Biochemist: How does a binder cover an exposed phenylalanine on a helix while also satisfying the charges and bare loop backbone nearby? That is the problem posed by this phosphate ABC transporter substrate-binding protein from a Gammaproteobacteria bacterium.

The target is: MFTASAKLLVAALLTAGCALARAADLYVICNAHVSLSPADVRDLFLGEKQFAGAVKLVPVDNGAAQTMFLGKVLQMNLAKYSTTWTKKSFRDGLNPPLVADSDAEALAMVKRTPGACSYVTTLAGVDVVVVSKQ

The starting nanobody is: QVQLVESGGGMVQPGGSLRLSCAASGFSLADDPLSWVRRAPGKGPEWVSTINDDSTVIDYADSVKGRFTISRDNAKNTLYLQMNSLKPEDTALYYCAKIVWGSRYNKTYWGQGTQVTVSS

Computed backbone of the complex, before any changes:
Amino acid sequence: MFTASAKLLVAALLTAGCALARAADLYVICNAHVSLSPADVRDLFLGEKQFAGAVKLVPVDNGAAQTMFLGKVLQMNLAKYSTTWTKKSFRDGLNPPLVADSDAEALAMVKRTPGACSYVTTLAGVDVVVVSKQ
Amino acid sequence: QVQLVESGGGMVQPGGSLRLSCAASGFSLADDPLSWVRRAPGKGPEWVSTINDDSTVIDYADSVKGRFTISRDNAKNTLYLQMNSLKPEDTALYYCAKIVWGSRYNKTYWGQGTQVTVSS
């Protein structure tokens, strides 16, 4: 997983894959103990929401689906997203999301981490909460 | 071994200018956002500015907007901060920094800092 290679791959996919009438599904998922509305997902991943009730939220990015998530859910590209989190980290002391390498890793991190939320394109029946399908 | 080394600090009168540099060795800066952070005596860190990998997204702290300009030269693996119209409150140790995001940990790289002193 190379930042330069991932950027080039994403650009190529936009030219080759965007014509499909049916885009891949994107599921926002959270740990079983999290109660989060679909409307709160943006604020969570932009570091504007740190708690759901008493639960400390832990956003987890997924490198395999990140470009799709950023575009569909946050309406921004990786450059803007990365700069936003860099600013929040140094200005506000917030920890940037960890970046899972795959759907399988993102799912595992969400399952084992209290307060965690992430997103995947393939969802098998597991013990997580599905917050939204995009 | 990953190193960030700042330079270009010094003493200057109010209204003066300085240009800070941050050179990286042991890794490439080209793919990551980069930041300047400053620490005045007895104070916590204050974010100054961030620039993305291709310089298309830039942001500044309100206290420095219009006076400071962040830039980068990826071919030289170097980050810059042009500081104009300096004020005594800009006196601080200035650091360049980057965050590397991972699946198990995030790591922040800092330089040693370069001192900027603005005295009347």

Structural biologist: All structures and binding effects here are predicted, not measured. Numbering is sequential along each chain, without an antibody scheme. Each variant is compared with the baseline, the best design so far.

Biochemist: Does valine in place of Asn106, in the binder's CDR3, retain, exceed or fall short of the starting binding?

Structural biologist: Asn106 hydrogen-bonds to the backbone of target Pro96. The variant exceeds the start in predicted binding and becomes the baseline. Valine rests against Pro96, suggesting that nonpolar contact suits this ring. Binder Ile99 also gains target Ser89, while binder Thr50 loses target Thr83.

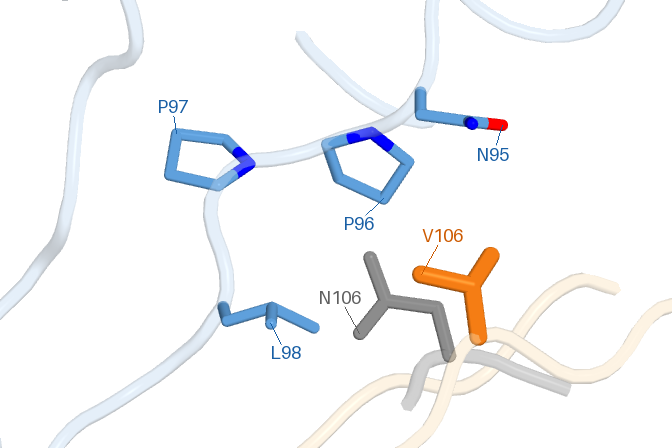
Valine (orange) in place of Asn106 (gray), with target Pro96 and its neighbors in blue. In every panel, a dashed line is a polar contact in that particular model; the description keeps to bonds found in a majority of the models.

Biochemist: Would asparagine in place of Ser35, in CDR1, change binding?

Structural biologist: Ser35 lies against target Phe90. Yes, predicted binding is far weaker. Asparagine still meets the ring, but contacts shift elsewhere, and binder Asp59 stops packing against target Lys87. The larger amide probably fits poorly.

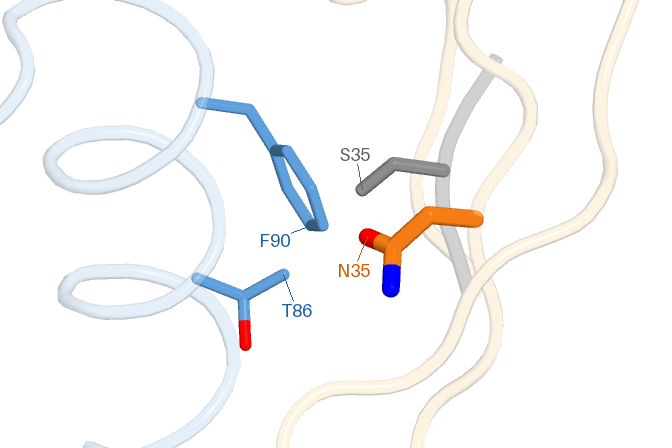
Asparagine in place of Ser35, with target Thr86 and Phe90.

Biochemist: Your verdict on proline in place of Val106: help, hindrance or neither?

Structural biologist: Val106 touches target Pro96. A large hindrance, as modelled. Proline keeps that contact, but binder Gly102 loses its backbone hydrogen bond to target Val99, perhaps because proline constrains CDR3.

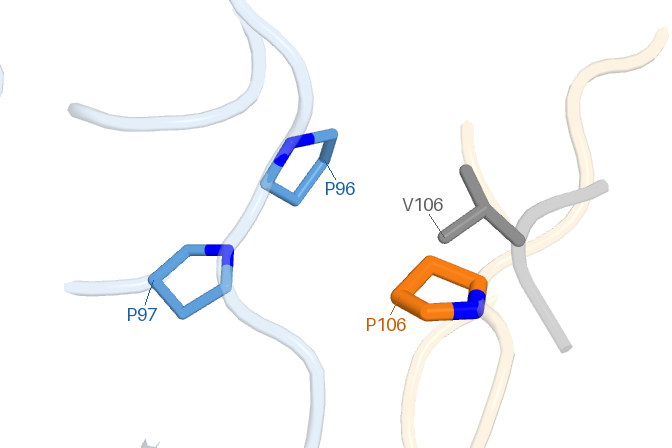
Proline in place of Val106, with target Pro96 and Pro97 and the old binder overlaid on the new pose.

Biochemist: What would you anticipate from threonine in place of Ile99?

Structural biologist: Ile99 spans target Thr86, Ser89, Phe90 and Pro96. A steep predicted decline. Threonine only grazes Thr86 and Phe90, and binder Gly102 loses its backbone bond. Bridging helix and loop seems to need a larger hydrophobic group.

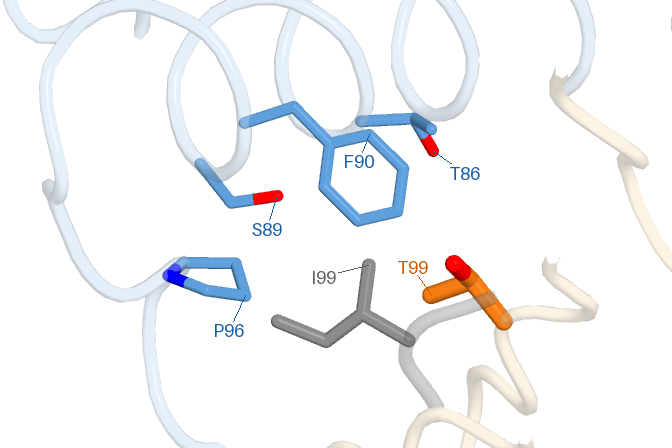
Threonine in place of Ile99, with target Thr86, Ser89, Phe90 and Pro96.

Biochemist: Rate glycine in place of Ser103: helps, hurts or neutral?

Structural biologist: Ser103 only brushes target Leu98, Val99, Asp101 and Met109. It hurts computed binding. Glycine takes over the backbone bond to Val99 from binder Gly102, and binder Ile99 leaves target Thr86. Added flexibility may let the loop slip.

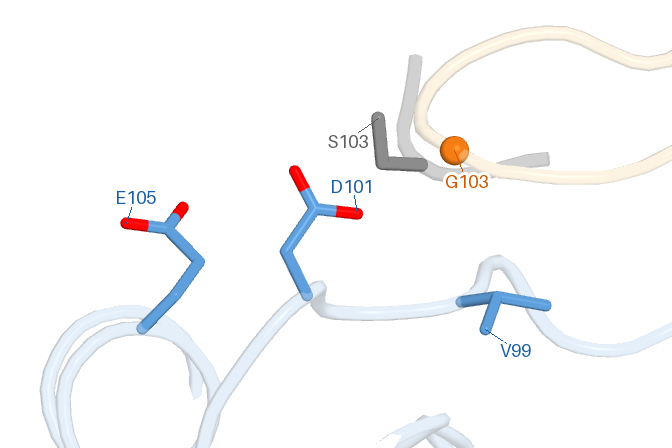
Glycine in place of Ser103, with target Val99, Asp101 and Glu105.

Biochemist: Does alanine in place of Gly102 match, exceed or fall short of the baseline?

Structural biologist: Gly102 bonds backbone to backbone with target Val99. The variant is predicted to fall far short. Alanine loses that bond and merely skims target Leu98 and Val99. The close approach may leave no room for a methyl group.

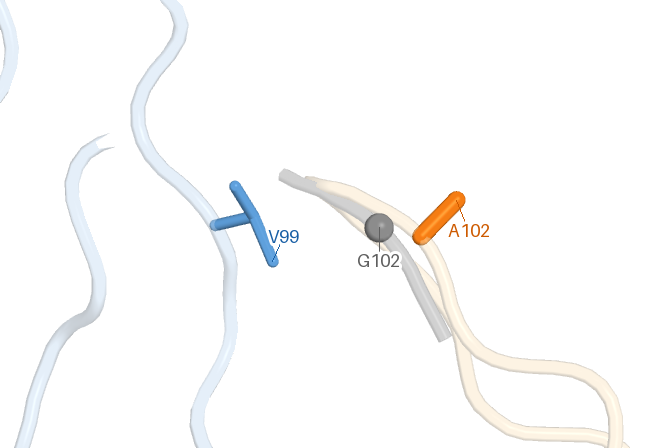
Alanine in place of Gly102, with target Val99.

Biochemist: Would the nanobody bind differently with arginine in place of Trp101?

Structural biologist: Trp101 contacts target Ser82, Trp85 and Pro96 and hydrogen-bonds to the Pro97 backbone. Yes, more strongly by prediction, so this becomes the baseline. Arginine keeps both proline interactions, lies along target Val99 and forms a salt bridge with target Asp61. That charge pairing plausibly outweighs the lost helix contacts.

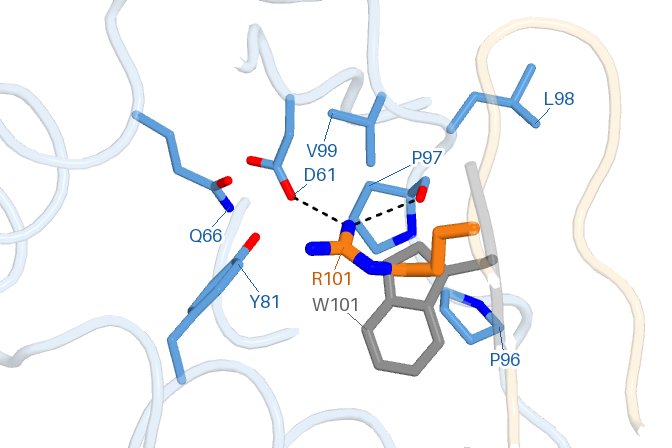
Arginine in place of Trp101, with target Asp61, Pro96, Pro97 and Val99.

Biochemist: Is isoleucine in place of Ser103 a help, a hindrance or neither?

Structural biologist: In this baseline, Ser103 hydrogen-bonds to target Glu105 and pairs backbones with target Val99. A predicted hindrance. Isoleucine packs against Val99 and Asp101 instead, and backbone pairing shifts from binder positions 102 and 103 to Arg104. The new packing apparently cannot repay the disruption.

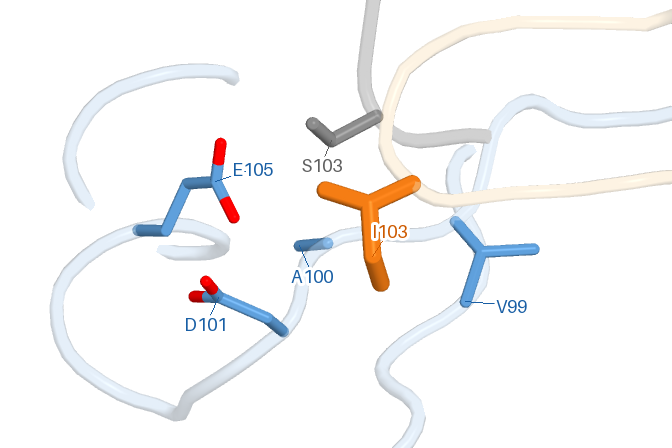
Isoleucine in place of Ser103, with target Val99, Asp101 and Glu105.

Biochemist: What would you expect from histidine in place of Ser103?

Structural biologist: Serine has those same bonds to target Val99 and Glu105. A large decline in modelled binding. Histidine keeps the backbone bond but loses Glu105, which may contribute, though the contacts hardly explain so large a drop.

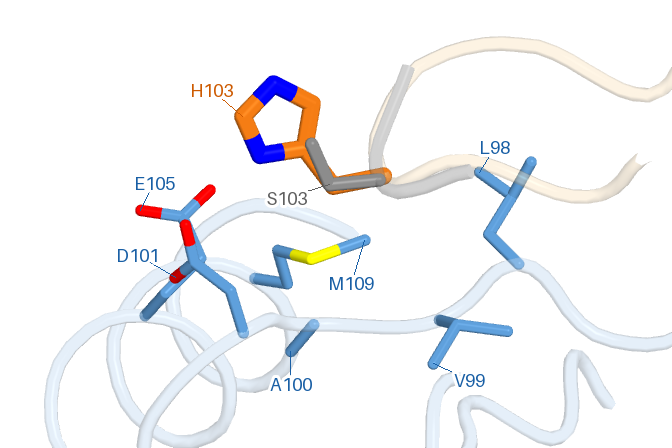
Histidine in place of Ser103, with target Val99, Glu105 and Met109.

Biochemist: How do you rate isoleucine in place of Gly102?

Structural biologist: Gly102 still pairs with the backbone of target Val99. It hurts predicted binding badly. Isoleucine makes no stable contact, and binder Ser103 loses its backbone bond too. Binder Arg104 pairs with target Glu105 but nears the like charge of target Arg112. As with alanine, a side chain seems to dislodge the loop.

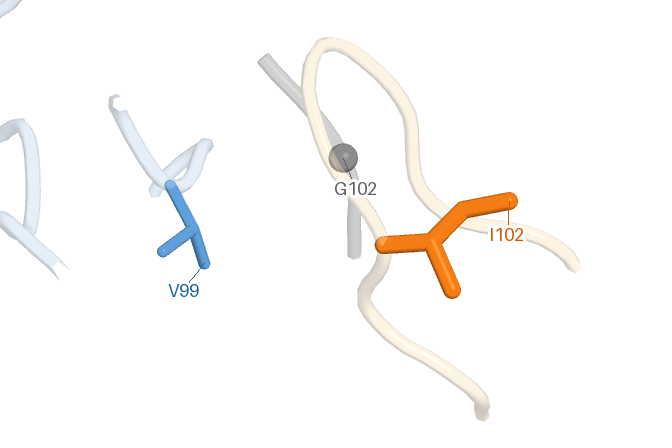
Isoleucine in place of Gly102, with target Val99.

Biochemist: Does glycine in place of Ser35 retain, exceed or fall short of baseline binding?

Structural biologist: Ser35 sits against target Phe90. The variant falls short in the prediction. Glycine scarcely reaches the ring. Taken with asparagine, this suggests a space sized for a small side chain.

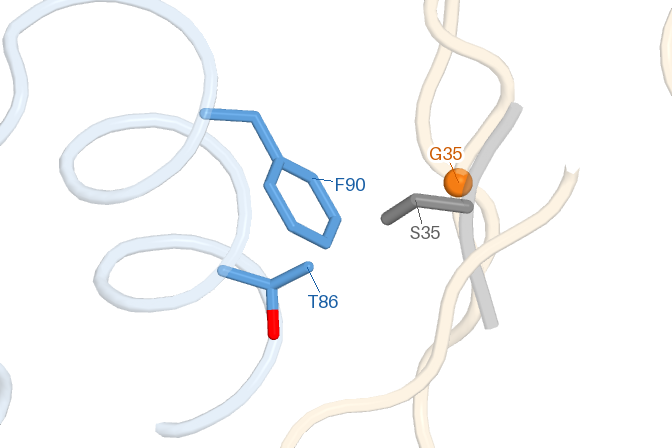
Glycine in place of Ser35, with target Thr86 and Phe90.

Biochemist: Would phenylalanine in place of Arg101 alter binding?

Structural biologist: Arg101 engages target Asp61, Pro96, Pro97 and Val99. Yes, computed binding is much weaker. Phenylalanine keeps only Pro96. Its ring offers neither the salt bridge nor the backbone hydrogen bond, which probably explains the loss.

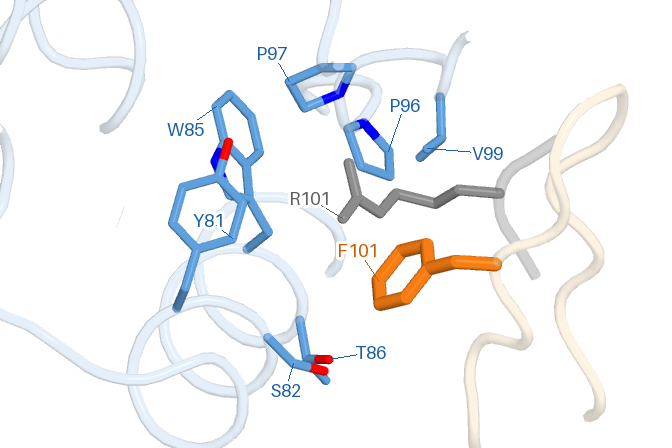
Phenylalanine in place of Arg101, with target Trp85, Pro96, Pro97 and Val99.

Biochemist: And your verdict on glutamate in place of Arg101?

Structural biologist: Arginine's polar partners are target Asp61 and the Pro97 backbone. A major predicted hindrance. Glutamate preserves packing with target Pro96 and Val99 but loses both partners. The position appears to want a positive hydrogen-bond donor.

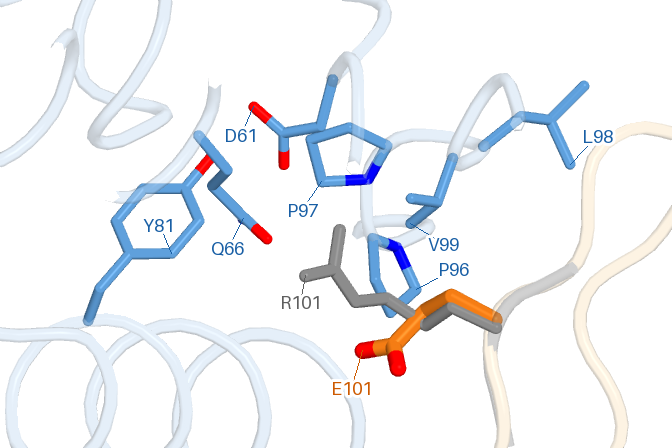
Glutamate in place of Arg101, with target Asp61, Pro96, Pro97 and Val99.

Biochemist: What do you anticipate from serine in place of Asn52, in CDR2?

Structural biologist: Asn52 touches target Ala79. A predicted improvement, carried forward as the baseline. Serine keeps that contact, while binder Val57 gains target Ala79 and Lys80. The shorter side chain may let CDR2 settle against the helix.

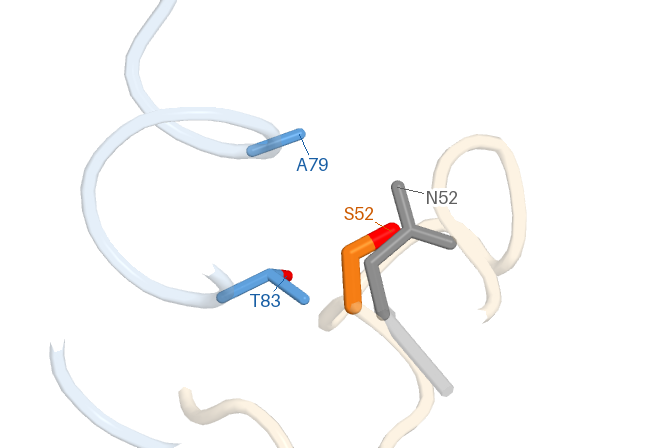
Serine in place of Asn52, with target Ala79 and Thr83.

Biochemist: Rate tryptophan in place of Ser103: helps, hurts or neutral?

Structural biologist: Ser103 bonds to target Val99 and Glu105. It hurts modelled binding. Tryptophan leans on target Asp101, but both bonds disappear, as does the backbone bond from binder Gly102. Bulk probably disturbs the pairing.

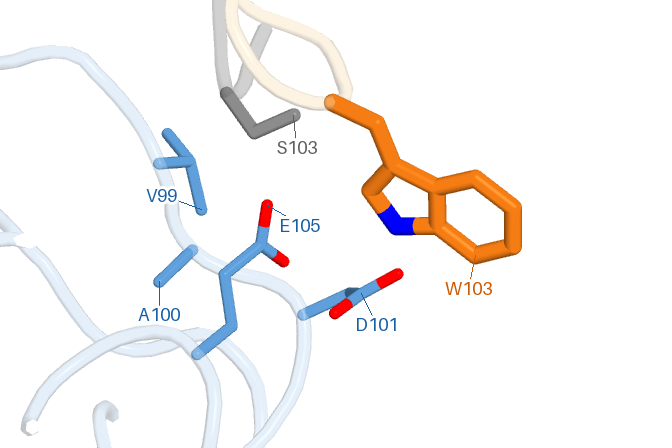
Tryptophan in place of Ser103, with target Val99, Asp101 and Glu105.

Biochemist: How does tyrosine in place of Pro33, in CDR1, compare with the baseline?

Structural biologist: Pro33 rests on target Ser82 and Thr86. Predicted binding falls far short. Tyrosine keeps Ser82 but trades Thr86 for Ala79, which binder Ser52 loses. The large ring may crowd CDR2 away.

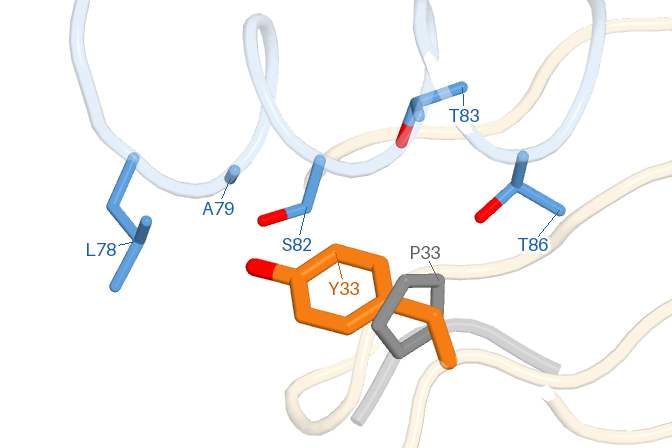
Tyrosine in place of Pro33, with target Ala79, Ser82 and Thr86.

Biochemist: Would leucine in place of Arg104 make any difference?

Structural biologist: Arg104 only grazes target Leu98. No, essentially none is predicted, and the baseline keeps arginine. Leucine's contact is equally faint, so this side chain probably contributes little.

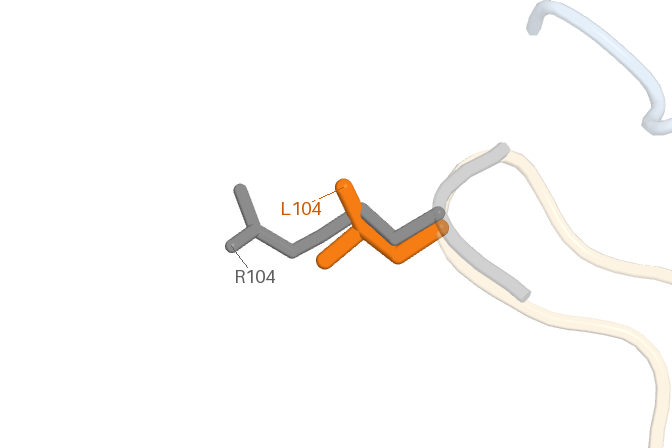
Leucine in place of Arg104, with no target residue near enough to draw.

Biochemist: Which design is best overall?

Structural biologist: The one carrying the mutations to Ser52, Arg101 and Val106. Its predicted binding is far better than the start's, and its interface is confidently modelled.

Its sequence is: QVQLVESGGGMVQPGGSLRLSCAASGFSLADDPLSWVRRAPGKGPEWVSTISDDSTVIDYADSVKGRFTISRDNAKNTLYLQMNSLKPEDTALYYCAKIVRGSRYVKTYWGQGTQVTVSS

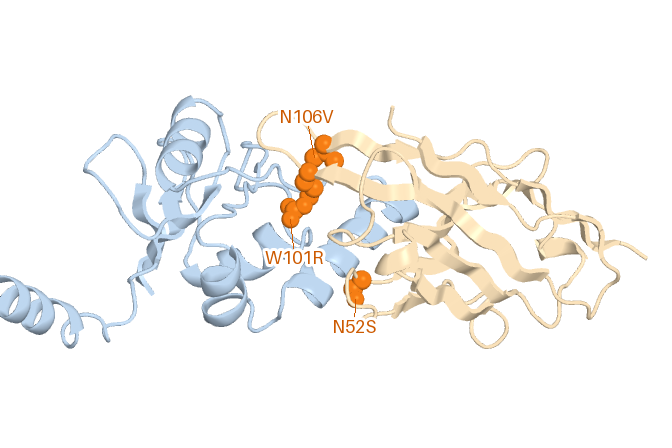
The final complex, with the target pale blue, the binder pale orange and side chains that differ from the start as orange spheres.

Biochemist: So what does this target want from a binder?

Structural biologist: The predictions favor a largely hydrophobic cradle for target Phe90, formed by binder Ser35, Val37, Trp47, Ala97, Ile99, Thr108 and Trp110. Of these, only 35 and 99 are varied, preferring small serine and hydrophobic isoleucine respectively. Along the helix, compact Pro33 and Ser52 do better than their larger alternatives, and binder Asp59 pairs with target Lys87.

At the target's loop, they favor binder Val106 for nonpolar contact with Pro96, and binder Arg101 for a positive donor reaching Asp61 and the Pro97 backbone. Binder Gly102 and Ser103 pair with the backbone of target Val99, with serine also bonding to target Glu105. They disfavor side chains at binder position 102, replacing serine at 103, proline at 106, and an acidic or purely nonpolar group at 101.